# A minibinder on a DUF397 domain-containing protein

The starting design is an 83-residue minibinder that lays a short strand and two helices against its target, a DUF397 domain-containing protein.

Target sequence: MGSPAWQKSSYSGSSNACVEVRAIAGVLELRESDEGEVVVRMAPLTFAALLQGARAGEFDHLTTSA

Starting binder: SNFNFDVEVVANPELSQREIIRRLFKRAVLLFRALARGIKSPGRRRHFKEFMTGFFRSMLRAAGVSPKIIRRQLRKFRREISQ

Co-folded model of the target and the binder:
């Protein structure tokens, strides 16, 4: 099996840098397109939690302010 | 609220800790901008800022960064995403 390709997920405005993501053997890897020497690895559930955090306001009415 | 994430950081062993920190900082900012673009409510946006601060902290801890440096980096991150 060859290595999976990196997929771009860019909101890079005025910059060439963007976050790239790929899945390998049940693990998600994240890097920056121009600085790939540091890779962050996490379980898919951890990445889902990150995405859910971006949507956390959906449930603000069920929680008290902290 | 302290958010914690289970992450691993894999880095070229020749990179200094300062370089690793700089790259993780940039990544956290890029992710914040990418994921926060649709957040319009100030309260939801404030909550997500805390959430992303926790993610950045988790990455720094996974990279072996000392608590003192982490605190400094978190202050810098909060300033960077304060808009």
């Amino acid at each position: 099996m060859g290595s999976p390709a990196w997929q771009k997920s860019s909101y890079s405005g005025s910059s060439n840098a963007c976050v790239e993501v790929r899945a390998i053997a049940g693990v998600l890897e994240l890097r920056e397109s121009d600085e790939g020497e540091v890779v962050v690895r996490m379980a898919p559930l951890t990445f889902a939690a990150l995405l859910q955090g971006a949507r956390a306001g959906e449930f603000d009415h069920l929680t008290t302010s902290a | 609220s302290n958010f914690n994430f289970d992450v691993e950081v894999v880095a070229n062993p020749e990179l200094s800790q300062r370089e690793i920190i700089r790259r993780l900082f940039k990544r956290a900012v890029l992710l914040f901008r990418a994921l926060a673009r649709g957040i319009k409510s100030p309260g939801r946006r404030r909550h997500f800022k805390e959430f992303m601060t926790g993610f950045f902290r988790s990455m720094l801890r996974a990279a072996g960064v000392s608590p003192k440096i982490i605190r400094r980096q978190l202050r810098k991150f909060r300033r960077e995403i304060s808009q």

The binder's strand pairs with target Val39 and Arg41 through backbone hydrogen bonds. Helix 1 runs from the acidic patch around target Glu35 and Glu37 toward target Tyr11, while helix 2 covers the target helix bearing Leu50, Gly53 and Ala54. All structures and binding effects here are model predictions, not experimental findings. Each round makes one or two swaps in the binder and is judged against the baseline, the best design so far.

## The strand and the two helices

Round 1 combines p.Glu8Thr with p.Arg23Ala, and predicted affinity rises. Thr8 keeps the backbone hydrogen bond to target Arg41 but no longer leans against it. Ala23 retains target Val38 while giving up contact with Glu35 and a salt bridge to Glu37, which gains a hydrogen bond from binder Asn12. That salt bridge seems dispensable, though neither swap can take the credit alone. Both enter the baseline.

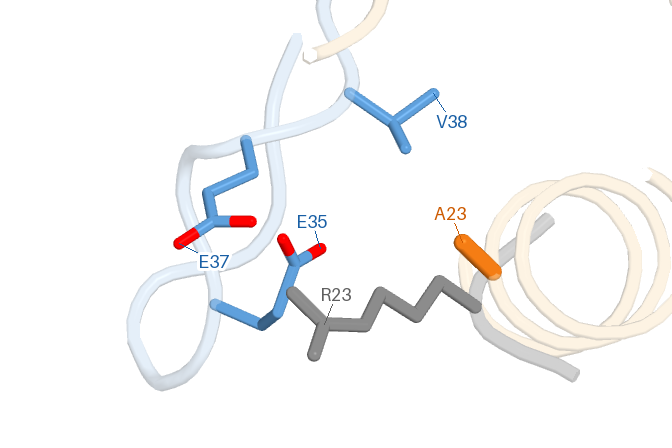
The p.Arg23Ala site, with the old side chain gray, the new one orange, and target Glu35, Glu37 and Val38 blue. In every panel, a dashed line is a polar contact in that particular model; the discussion ignores those that don't recur across predictions.

With p.Phe51Val in round 2, computed binding goes up. The phenylalanine rests against target Ala49, Leu50 and Gly53, whereas valine only grazes the latter two. Less contact is favored here, perhaps because a rigid ring fits awkwardly between the two helices. Val51 is carried forward.

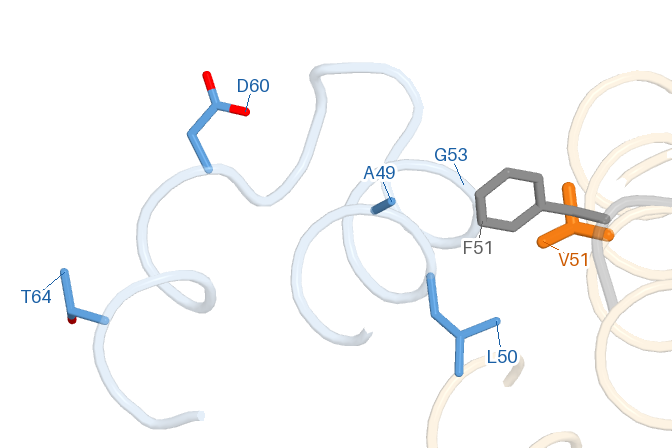
The p.Phe51Val swap beside target Ala49, Leu50 and Gly53.

## Helix 1 and the start of helix 2

Round 3, p.Arg37Asn, leaves predicted affinity about level. Asparagine stays against target Tyr11 but drops the arginine's hydrogen bond to target Ser10, which apparently adds little. The baseline stands.

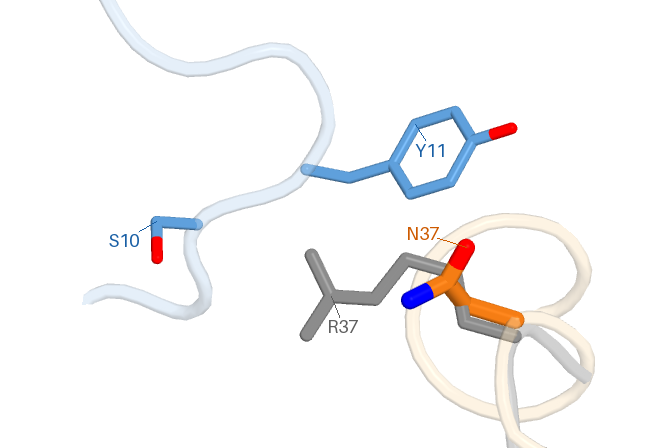
The p.Arg37Asn swap with target Ser10 and Tyr11.

Round 4 pairs p.Leu30Phe with p.Phe55Trp, and the result is expected to be a much weaker binder. Phe30 keeps target Ala17 and Cys18, adds Ser12 and Val19, and leaves Glu32. Trp55 meets target Met42 and Leu50, as phenylalanine does. Binder Lys26 and Arg27 also lose their hold on target Glu32. The extra bulk may shift helix 1, but either swap could be responsible.

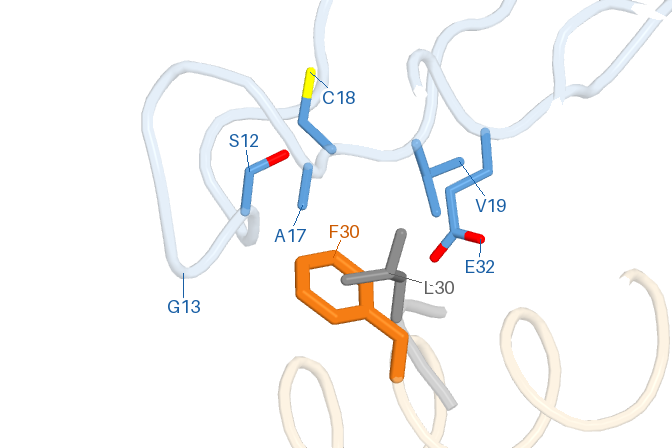
The p.Leu30Phe swap among target Ser12, Ala17, Cys18, Val19 and Glu32.

In round 5, p.Arg44Leu makes computed binding go down. The arginine skims target Ala56 and Glu58, while leucine settles against target Asp60. A purely hydrophobic side chain is probably a poor partner for this acidic edge.

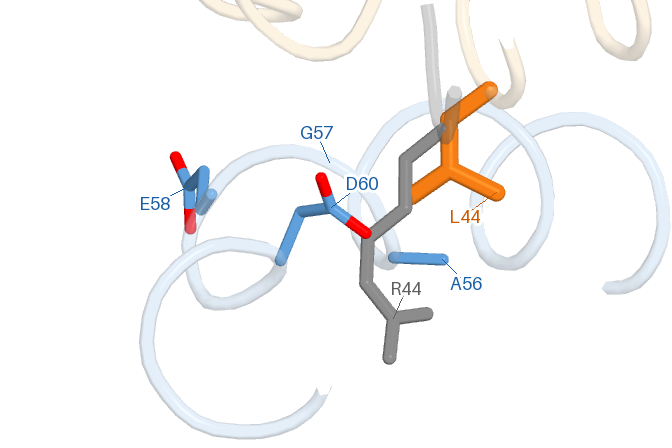
The p.Arg44Leu swap near target Ala56, Gly57, Glu58 and Asp60.

Predicted affinity hardly moves with p.Leu24Ile in round 6. The leucine only brushes target Val38 and Val40, and isoleucine makes no consistent contact, so there seems little to lose. Leu24 stays.

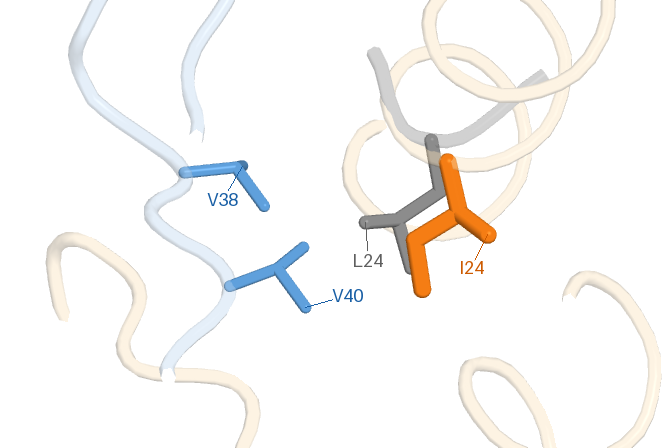
The p.Leu24Ile swap opposite target Val38 and Val40.

Round 7 brings p.Leu31Lys, and predicted affinity falls sharply. The leucine sits against target Val19, but the lysine variant cannot be placed reliably, so its contacts are unknown. The likely difficulty is burying a charge in hydrophobic surroundings.

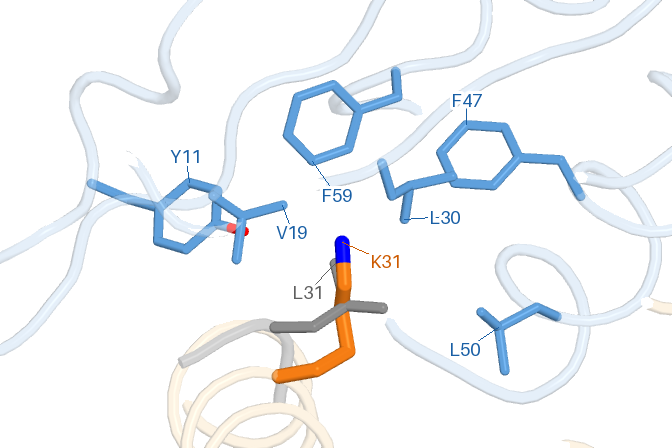
The p.Leu31Lys site with target Val19, Leu30, Phe47 and Leu50.

## Helix 2, the strand and its flanking loops

Round 8 joins p.Val51Met to p.Met59Ile, and computed binding is essentially unchanged. Met51 makes fuller contact with target Leu50 and Gly53, and Ile59 takes over the contact with target Val40, while binder Val7 slips off target Val40 and Met42. Filling the space at position 51 brings no net gain in this pairing, and neither swap is kept.

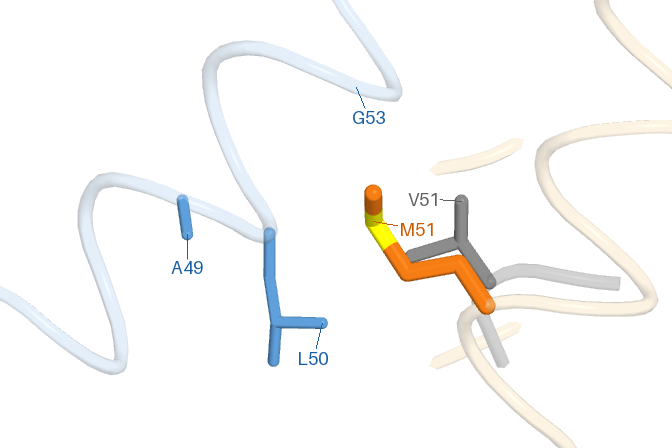
The p.Val51Met swap facing target Ala49, Leu50 and Gly53.

With p.Ala11Ser and p.Leu24Phe in round 9, computed binding goes down steeply. Both new side chains firm up faint contacts, Ser11 with target Val38 and Phe24 with target Val38 and Val40. However, binder Asn12 loses its hydrogen bond to target Glu37, and binder Leu15 leaves that residue too. The ring may wedge the neighboring loop away, although the serine's part cannot be separated out.

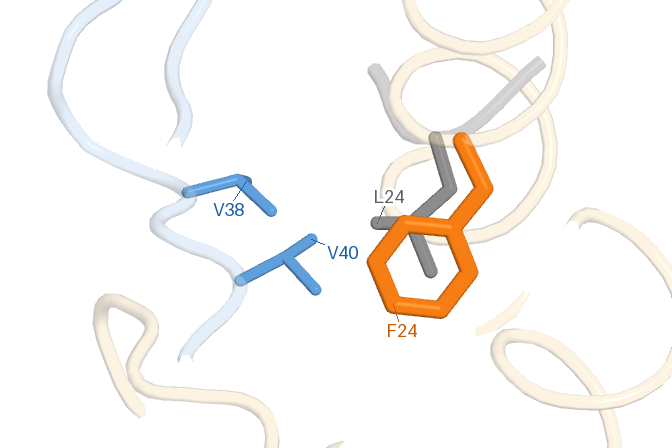
The p.Leu24Phe swap beside target Val38 and Val40.

Round 10, p.Leu15Pro, is expected to give a weaker binder. Leucine lies against target Glu37, whereas proline only just reaches target Val38. Binder Asn12 again loses its hydrogen bond to Glu37, along with its packing there. Proline restricts the backbone and plausibly reshapes the loop that holds this glutamate.

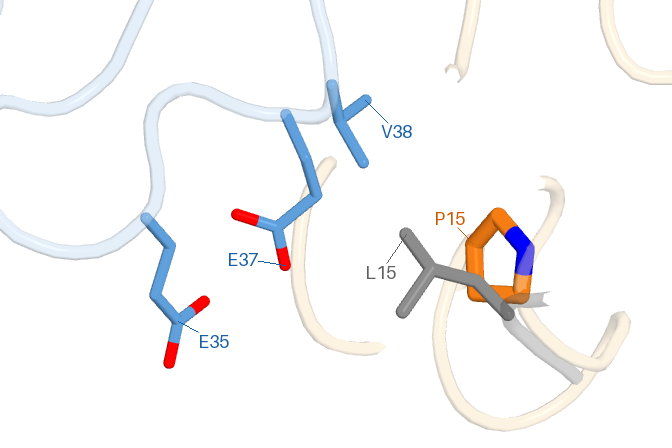
The p.Leu15Pro swap near target Glu35, Glu37 and Val38.

Round 11 combines p.Leu24Ile with p.Phe48Leu, and predicted affinity falls. Ile24 again has no lasting contact. Leu48 keeps target Ala54 but loses Gly53, and binder Leu35, Ile39 and Met52 each give up some contact with the target helix. Since p.Leu24Ile is neutral alone, suspicion falls on position 48, where leucine may cover this shallow surface less well.

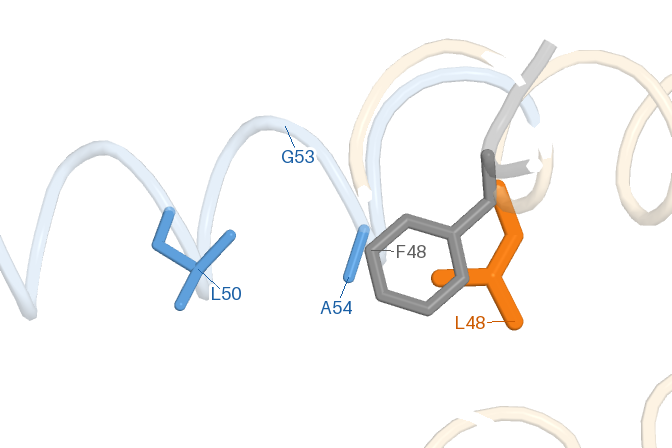
The p.Phe48Leu swap over target Leu50, Gly53 and Ala54.

In round 12, p.Asp6Thr leaves computed binding much as it is. Both residues only glance off target Met42 and Thr46, and losing the aspartate's faint contact with target Arg41 has no evident cost. The baseline keeps Asp6.

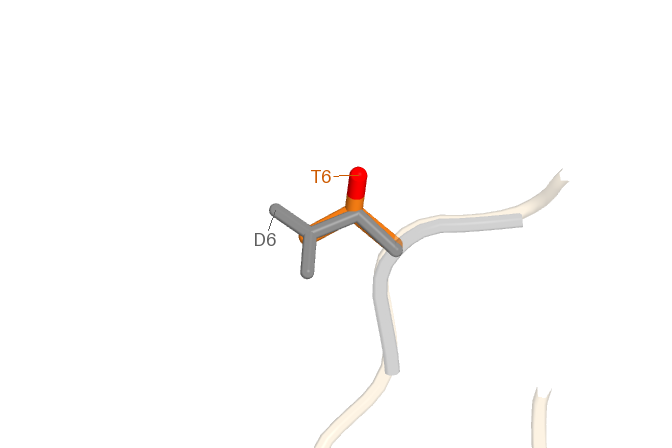
The p.Asp6Thr swap, with no target residue close enough to be drawn.

## The helical faces

Round 13 pairs p.Arg37Val with p.Phe48Arg, and predicted affinity holds steady. Val37 keeps target Tyr11 without the bond to Ser10. Arg48, like leucine, retains only target Ala54, but this time binder Leu35 and His47 gain hydrogen bonds to target Arg55 and Gly53, respectively. These may compensate, so the ring at 48 is not indispensable. Neither swap is adopted.

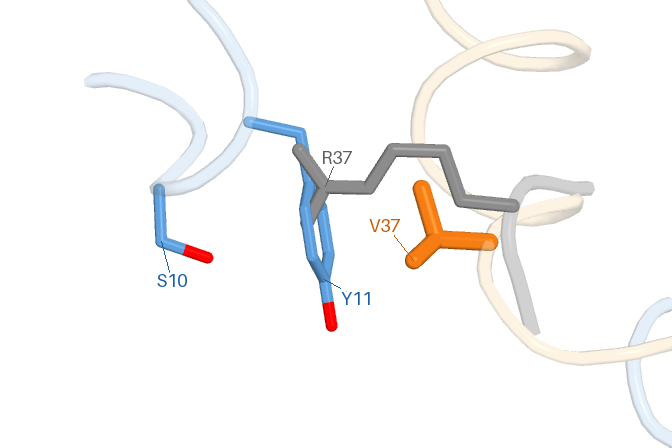
The p.Arg37Val swap with target Ser10 and Tyr11.

Round 14, p.Val51Thr, makes no real difference to computed binding. Threonine has roughly valine's shape and still grazes target Leu50, though no longer Gly53. A lightly engaged position can apparently accept a hydroxyl, and Val51 remains.

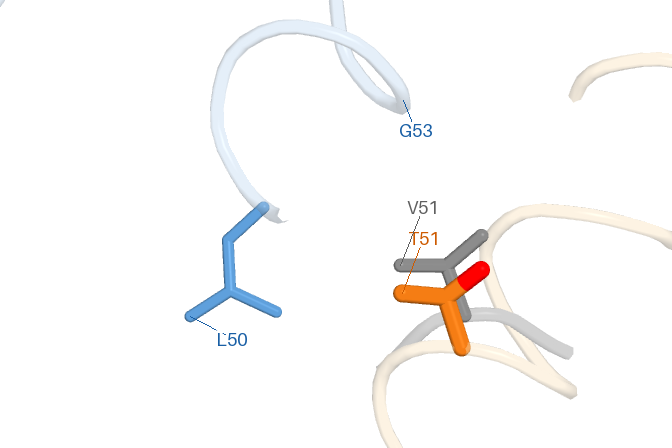
The p.Val51Thr swap beside target Leu50 and Gly53.

With p.Arg27Ile in round 15, the design is expected to be a stronger binder. Isoleucine keeps the contacts with target Leu30, Arg31 and Glu32, but gives up the hydrogen bonds to the backbone of target Glu35 and Val38 and the salt bridge to Glu35. Binder Arg22 now pairs with Glu35, and binder Ile20 reaches Val38. A compact hydrophobic residue probably suits this site because it covers the target strand without burying a charge. Ile27 joins the baseline.

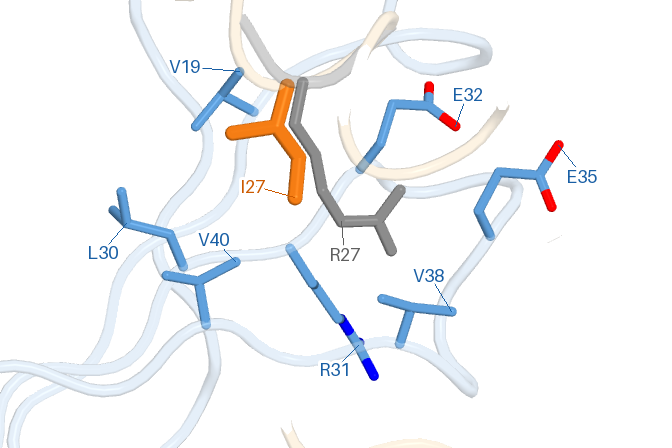
The p.Arg27Ile swap amid target Leu30, Arg31, Glu32, Glu35 and Val38.

Round 16 introduces p.Arg44His, and predicted affinity stays about the same. In this baseline the arginine lies along target Ala56, Gly57 and Glu58. Histidine trades Glu58 for Arg55 and hydrogen-bonds to the backbone of target Gly53, Ala54 and Gly57. Set beside the leucine result, this suggests that polarity matters more than a full charge. Arg44 is retained.

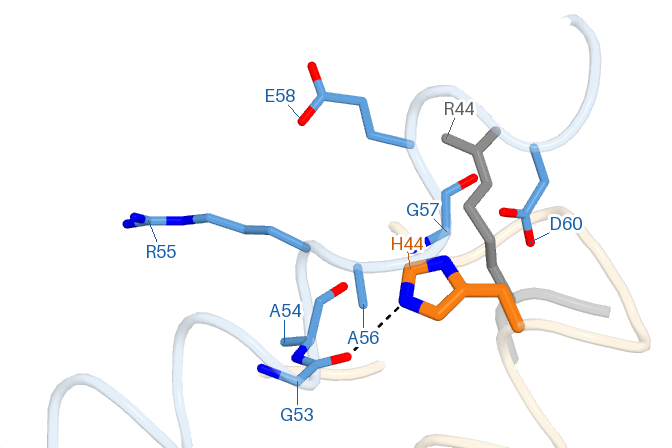
The p.Arg44His swap with target Gly53, Ala54, Arg55, Ala56, Gly57 and Glu58.

In round 17, p.Ala11Thr and p.His47Ser together leave computed binding level. Thr11 contacts target Val38 just as alanine does, and Ser47 loses only a marginal contact with target Gly53. Neither is kept, but tolerance of a hydroxyl at position 11 hints that Phe24 is the likelier cause of the drop in round 9.

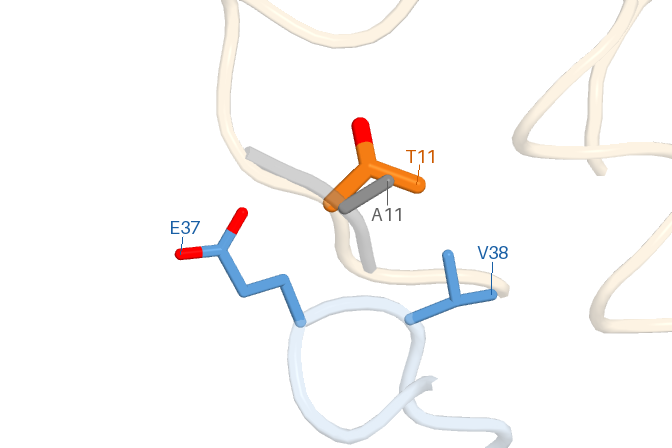
The p.Ala11Thr swap next to target Glu37 and Val38.

Round 18, p.Leu31Ile, has little effect on predicted affinity. Isoleucine sits more firmly against target Val19 and Leu50, while binder Ile27 and Phe55 lose contact with target Leu30. The exchange looks even, consistent with a site that needs hydrophobic character more than an exact shape. Leu31 stays.

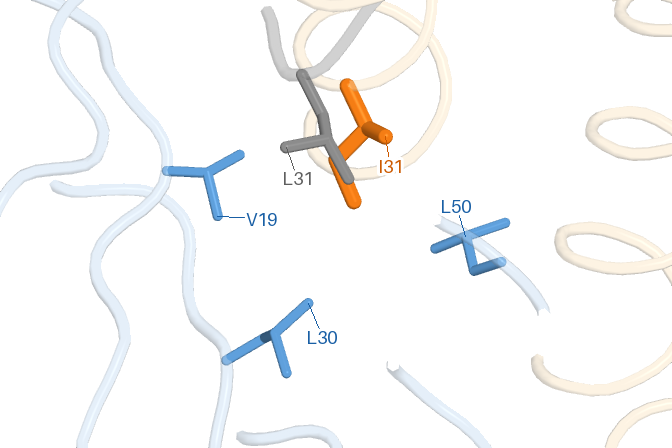
The p.Leu31Ile swap among target Val19, Leu30 and Leu50.

## The assembled interface

The best design overall comes from round 15 and carries p.Glu8Thr, p.Arg23Ala, p.Arg27Ile and p.Phe51Val. It is expected to be a much stronger binder than the start, and its interface is modelled with confidence.

Final binder: SNFNFDVTVVANPELSQREIIRALFKIAVLLFRALARGIKSPGRRRHFKEVMTGFFRSMLRAAGVSPKIIRRQLRKFRREISQ

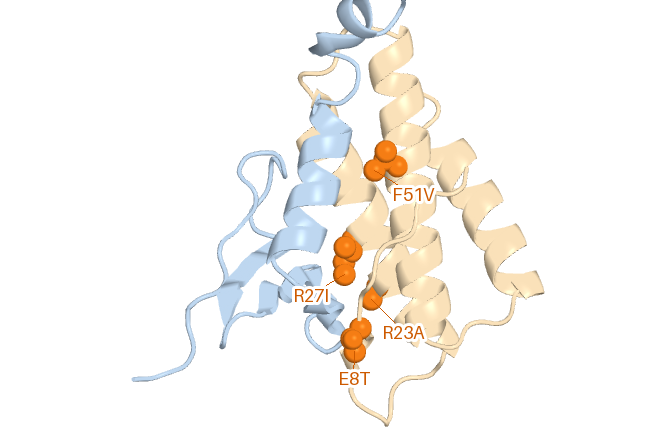
The whole final complex, with the target pale blue, the binder pale orange and the side chains that differ from the start as orange spheres.

The predictions favor a binder that pairs its strand with target Val39 and Arg41 through positions 8 and 10, and holds target Glu37 with Asn12 and Leu15. On helix 1 they favor isoleucine at 27, leucine at 30 and an aliphatic residue at 31, with alanine at 23 supported only alongside Thr8. Binder Arg22 and Lys26 supply the salt bridges to target Glu35, while position 37 covers target Tyr11 with quite varied side chains.

On helix 2, the favored pattern is a polar residue at 44, a non-aromatic one at 51, and Phe48, Met52, Phe55 and Met59 over target Ala54, Leu50, Met42 and Val40. The predictions argue against lysine at 31, proline at 15 and leucine at 44. From paired swaps, they more tentatively discourage leucine at 48 and added aromatic bulk at 24, 30 or 55.